The target is dihydroorotate dehydrogenase from Methanobacteriales.

Target sequence: MILHKKIRVVDSIRVLAPMAGISDAEFCLKLIPYGFDMVTLGGYNADRETSRAGRLIAQRGRPEFDFECSELRSIINHEASRIKEMFDVMVSVNIRALEPERMVEISSIESVDVVEINAHCRQPEITEIGAGQSMLLDPEFLEDFTAEVTRRAKSEVSVKIRGNVPGADTLGVAGVLADLGVDYIHLDAMKPGEDRADLELVSLVSGVKGDSILIGNNSVRDLESARAMLAAGADAVSVARAAISGRLGFNLRELKFNSD

Starting nanobody, numbered sequentially: DVQLVESGGGLVQPGGSLRLSCVASGFDLSKDDMGWVRQAPGKGLEWVSEIRTDGKTYQADSVKGRFAISRDNAKNTLYLQMNRLKPEDTAVYYCARGEELIDEDGYAGQGTQVTVSS

Every structure here is computed rather than measured, as is every verdict on whether a mutation strengthens, weakens or maintains binding.

## Design 1: D32->W and Y107->R

We begin with binder D32, which has no steady partner, and Y107, which rests on target R62. With tryptophan and arginine in their places, the design ranks better and becomes the current lead.

The pose shifts. W32 lies against the target loop G193, E194 and D195, R107 only grazes R62, and binder D33 gains a salt bridge to target R221. Covering that loop with a broad ring plausibly helps, but we cannot separate the two mutations.

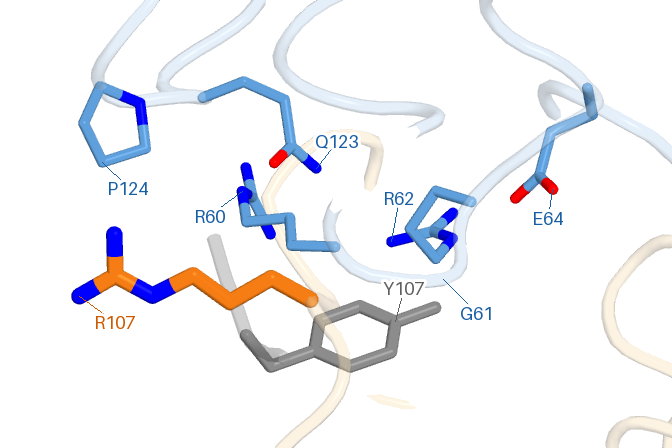
Y107->R near target R62 and Q123, with the old side chain gray, the new one orange and target residues blue. The close-ups each come from a single predicted structure, whose polar contacts are dashed; only those that persist from model to model count as bonds in the text.

## Design 2: R52->Y and G98->D

Binder R52 only brushes target R221, and G98 does the same to target D195 and R241. Mutated together, they give a design that ranks far worse.

No reliable pose emerges. Perhaps position 98 has little room for a side chain, although the tyrosine could also be responsible.

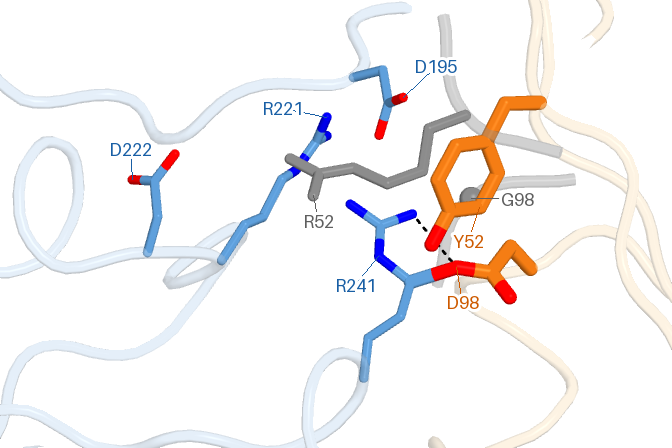
R52->Y and G98->D with target D195, R221, D222 and R241.

## Design 3: D103->P

Binder D103 forms salt bridges with target R122 and R162, but also sits near the negative D188. The proline variant is predicted to bind more tightly, and we carry it forward as the current lead.

P103 packs against target I22, and its backbone hydrogen-bonds to R62 and Q123. Meanwhile, binder D105 takes over the bridge to R162. Proline may stiffen the binder loop while easing repulsion at this position.

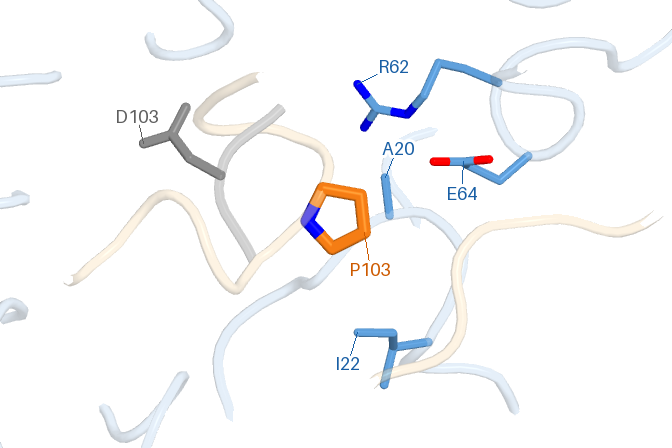
D103->P near target I22 and R62, with the old binder laid onto the new pose.

## Design 4: I102->Y

Binder I102 nestles against target M19, A240 and R241. What happens with a tyrosine there? It is predicted to be very harmful.

Y102 still touches M19 and A240 but trades R241 for I244, and binder G106 loses its backbone hydrogen bond to target R62. A larger ring with a polar tip may fit this partly nonpolar spot poorly.

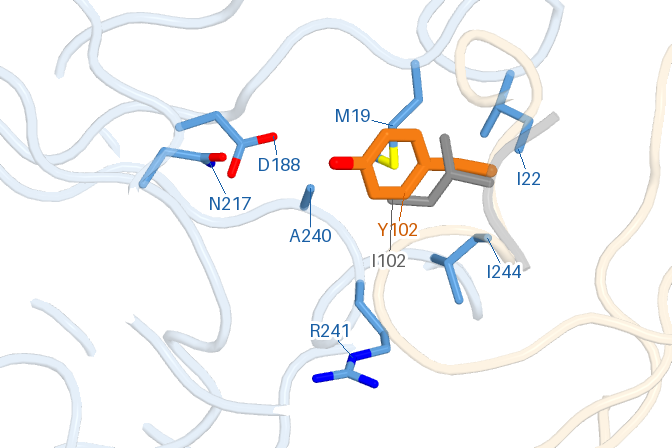
I102->Y among target M19, A240, R241 and I244.

## Design 5: D33->Y

Binder D33 bridges to target R221 and R241, and its backbone hydrogen-bonds to D195 despite their like charges. With tyrosine, the design ranks worse than the current lead.

Y33 keeps the backbone bond and leans on R221, but both salt bridges disappear. Attraction to two arginines apparently outweighs repulsion from one aspartate.

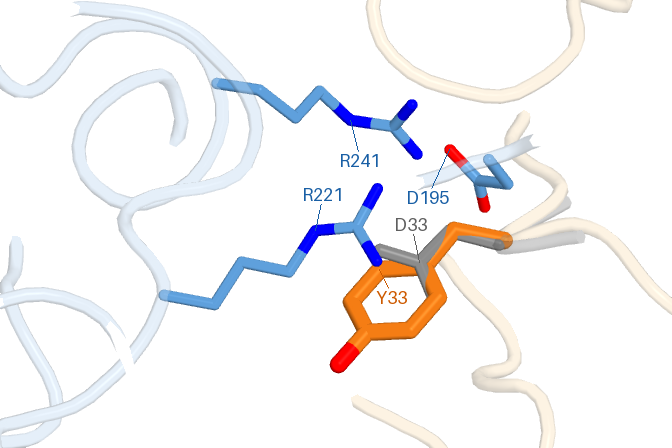
D33->Y beside target D195, R221 and R241.

## Design 6: W32->Y and P103->Y

Binder W32 covers the target's 193–195 loop, while P103 contacts target I22, R62 and Q123. The variant with tyrosine at both positions is predicted to bind more weakly.

The pose moves, leaving Y32 without a steady partner and Y103 with only glancing contacts. Binder D33 also lets go of target D195 and R221. Either substitution could have unseated the binder.

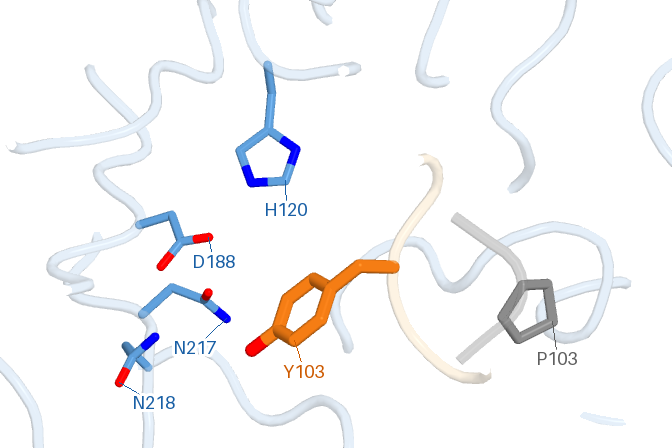
P103->Y near target H120, D188, N217 and N218, with the old binder laid onto the new pose.

## Design 7: G98->E and R107->K

In the current lead, binder G98 skims target D195 and R241, and R107 just reaches target R60. This pair of mutations ranks far worse.

There is no trustworthy pose to inspect. Lysine preserves the charge at 107, so suspicion falls more on the glutamate, which adds both bulk and charge.

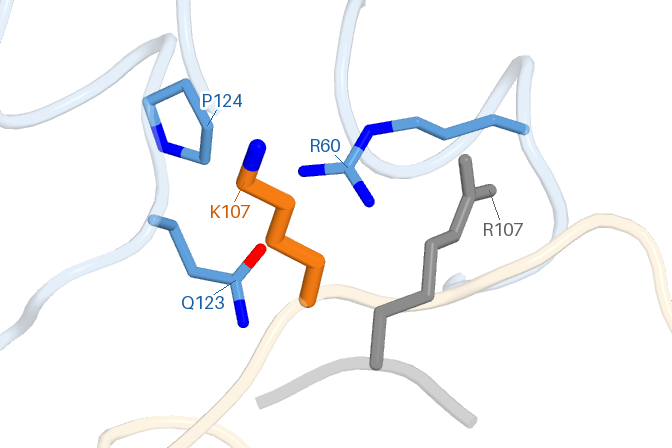
R107->K with target R60, Q123 and P124.

## Design 8: W32->R and G98->Q

Here binder W32, which lies on target residues 193–195, changes along with G98, at the edge of target D195 and R241. Predicted binding is much weaker.

Again the binder cannot be placed with confidence. Glutamine is neutral, so crowding at 98 would be a common explanation for all three substitutions there, but losing the tryptophan might suffice.

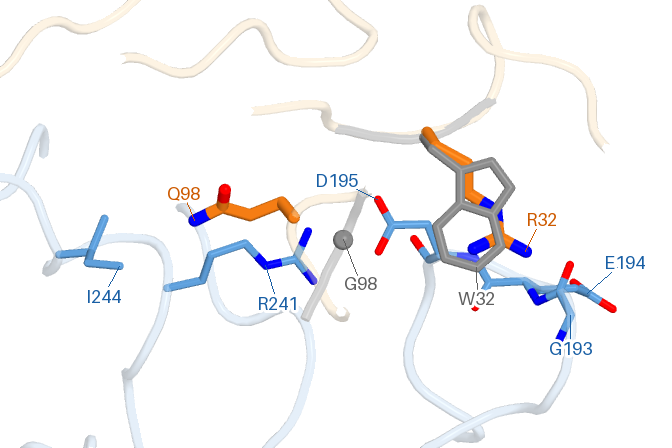
W32->R and G98->Q near target E194, D195 and R241, with the variant laid onto the earlier design's pose.

## Design 9: D33->Y and E104->D

Binder D33 pairs with target R221 and R241. Binder E104 bridges to target R96, packs against A20, F65 and C121, and bonds through its backbone to Q123. Changing both is predicted to be harmful.

The shorter D104 keeps R96 and C121 and finds new hydrogen bonds, but gives up A20, F65 and Q123. Y33 again lacks both salt bridges. Since that mutation ranks worse alone, the aspartate's share is unclear.

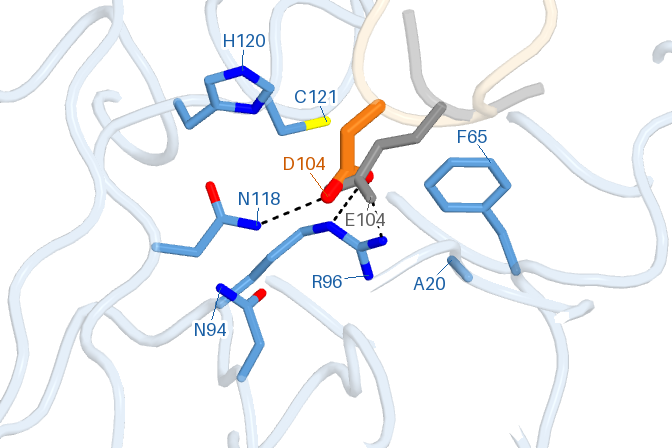
E104->D among target A20, F65, R96, N118 and C121.

## Design 10: W32->F

Now binder W32 alone changes, offering a different aromatic ring to target G193, E194 and D195. The design ranks far worse.

F32 touches the same three residues, while binder P103 and G106 lose their backbone bonds to target R62. Tryptophan's larger surface may matter, but the contacts do not readily explain so large a drop.

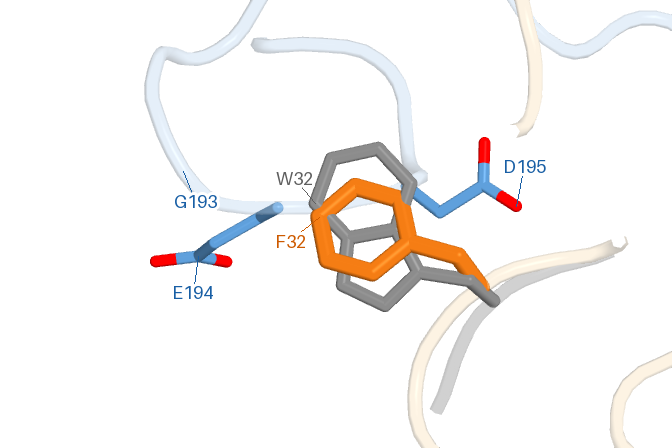
W32->F against target G193, E194 and D195.

## Design 11: I102->V and E104->H

Binder I102 sits on target M19, A240 and R241, and E104 engages target R96, A20, F65, C121 and Q123. With valine and histidine, we get weaker predicted binding.

V102 no longer reaches A240, and H104 settles against M19 and A20 without the R96 salt bridge. Lost charge pairing, reduced packing or both could account for this.

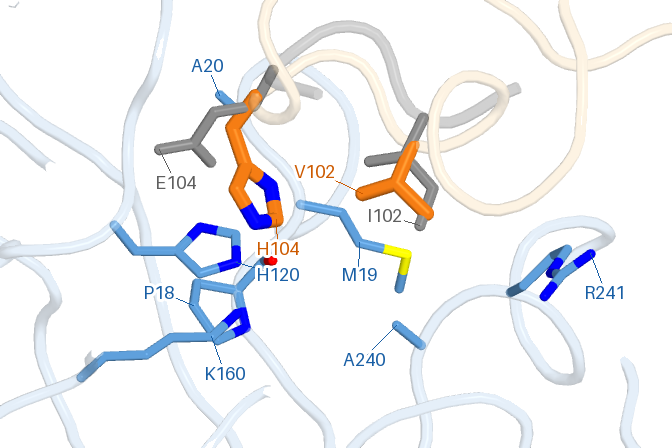
I102->V and E104->H near target M19, A20, A240 and R241.

## Design 12: E104->Y and R107->G

This design replaces binder E104, the partner of target R96, and R107, which lightly contacts target R60. The combination is predicted to be very harmful.

With no dependable pose, we can only speculate. Tyrosine removes a charge and adds bulk, while glycine may loosen the binder loop.

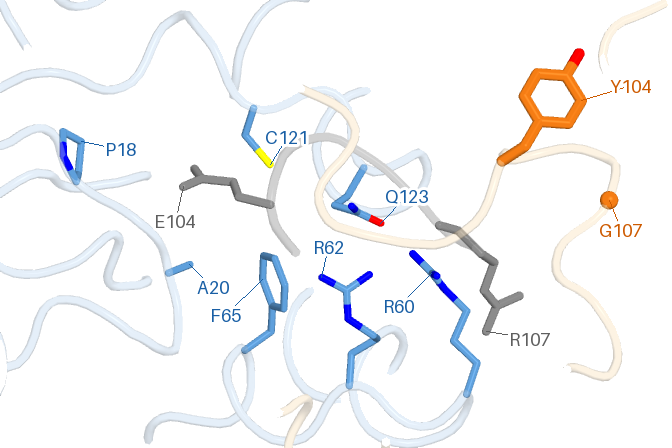
E104->Y and R107->G near target A20, R60, F65 and C121, with the variant laid onto the earlier design's pose.

## Design 13: W32->F and E104->D

Two binder side chains shrink: W32 on the target's 193–195 loop, and E104 beside target R96, A20 and F65. The result ranks far worse than the current lead.

F32 retains the loop contacts, and D104 holds R96 but leaves A20 and F65. Phenylalanine alone already causes a large drop, so we learn little about the aspartate.

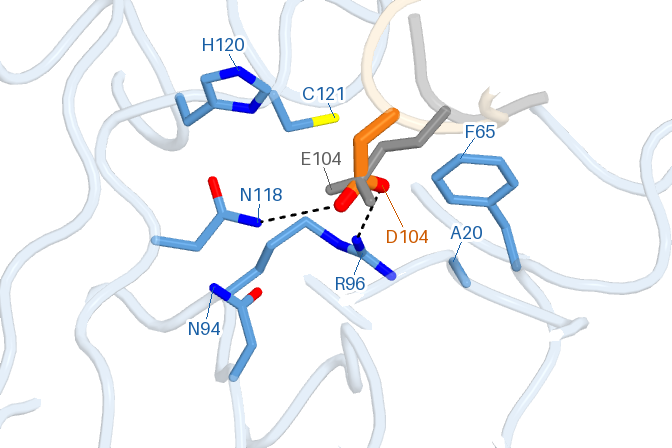
E104->D with target A20, F65, R96 and N118.

## Design 14: P103->I and D105->N

Binder P103 contacts target I22, R62 and Q123. Binder D105, close to target D188, bridges to R162 and makes a backbone bond to R122. The double mutant is predicted to bind much more weakly.

I103 keeps only the bond to R62, and N105 hardly reaches Q123 and R162. Losing proline's rigidity and a salt bridge together is a plausible cause.

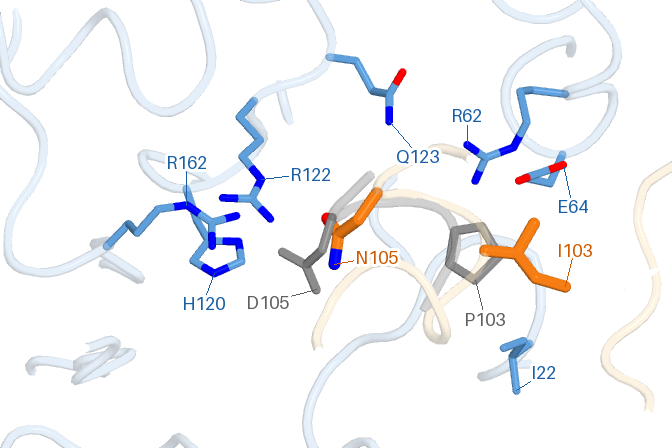
P103->I and D105->N among target I22, R62, R122, Q123 and R162.

## Design 15: Y58->D and G106->T

Binder Y58 has no lasting target contact, and G106 hydrogen-bonds through its backbone to target R62. These mutations are jointly predicted to be helpful, and the design becomes the current lead.

D58 gains a hydrogen bond to target S245 and a salt bridge to R247, while T106 merely brushes R62. The new polar contacts are the likelier explanation, although neither mutation is tested alone. Notice that the backbone bond at 106, also lost in several lower-ranked designs, is dispensable here.

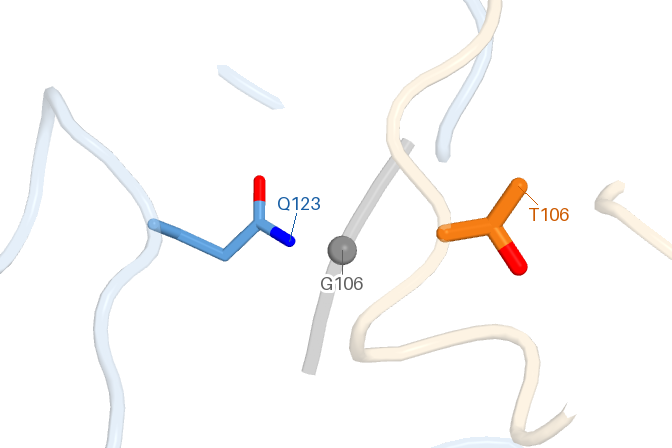
G106->T beside target Q123.

## What the predictions favor

Design 15 is the best overall and ranks far better than the start, with a confidently predicted interface. It carries D32->W, Y58->D, D103->P, G106->T and Y107->R.

Final sequence: DVQLVESGGGLVQPGGSLRLSCVASGFDLSKWDMGWVRQAPGKGLEWVSEIRTDGKTDQADSVKGRFAISRDNAKNTLYLQMNRLKPEDTAVYYCARGEELIPEDTRAGQGTQVTVSS

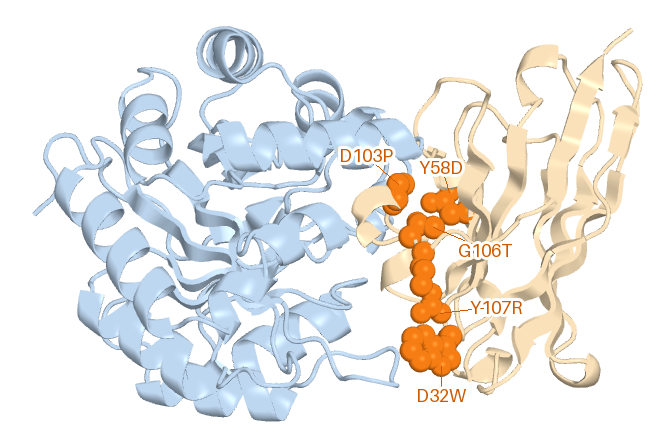
The whole final complex, with the target pale blue, the binder pale orange and side chains that differ from the start as orange spheres.

This target surface is rich in arginine, and the predictions favor well-placed acids on the binder. D33 pairs with target R221 and R241, D58 and D61 with target R247, and D105 with target R122 and R162. Charge is not everything, though: at binder 103, proline against target I22 outranks a salt-bridging aspartate.

For packing, the predictions favor tryptophan at binder 32 over the target's 193–195 loop, and isoleucine at 102 against target M19 and R241. They also favor keeping binder G98 and E104, although that evidence comes only from paired mutations. The clearest things to avoid, each predicted to be harmful alone, are the smaller phenylalanine at 32, a bulky tyrosine at 102, and trading the negative charge at 33 for tyrosine.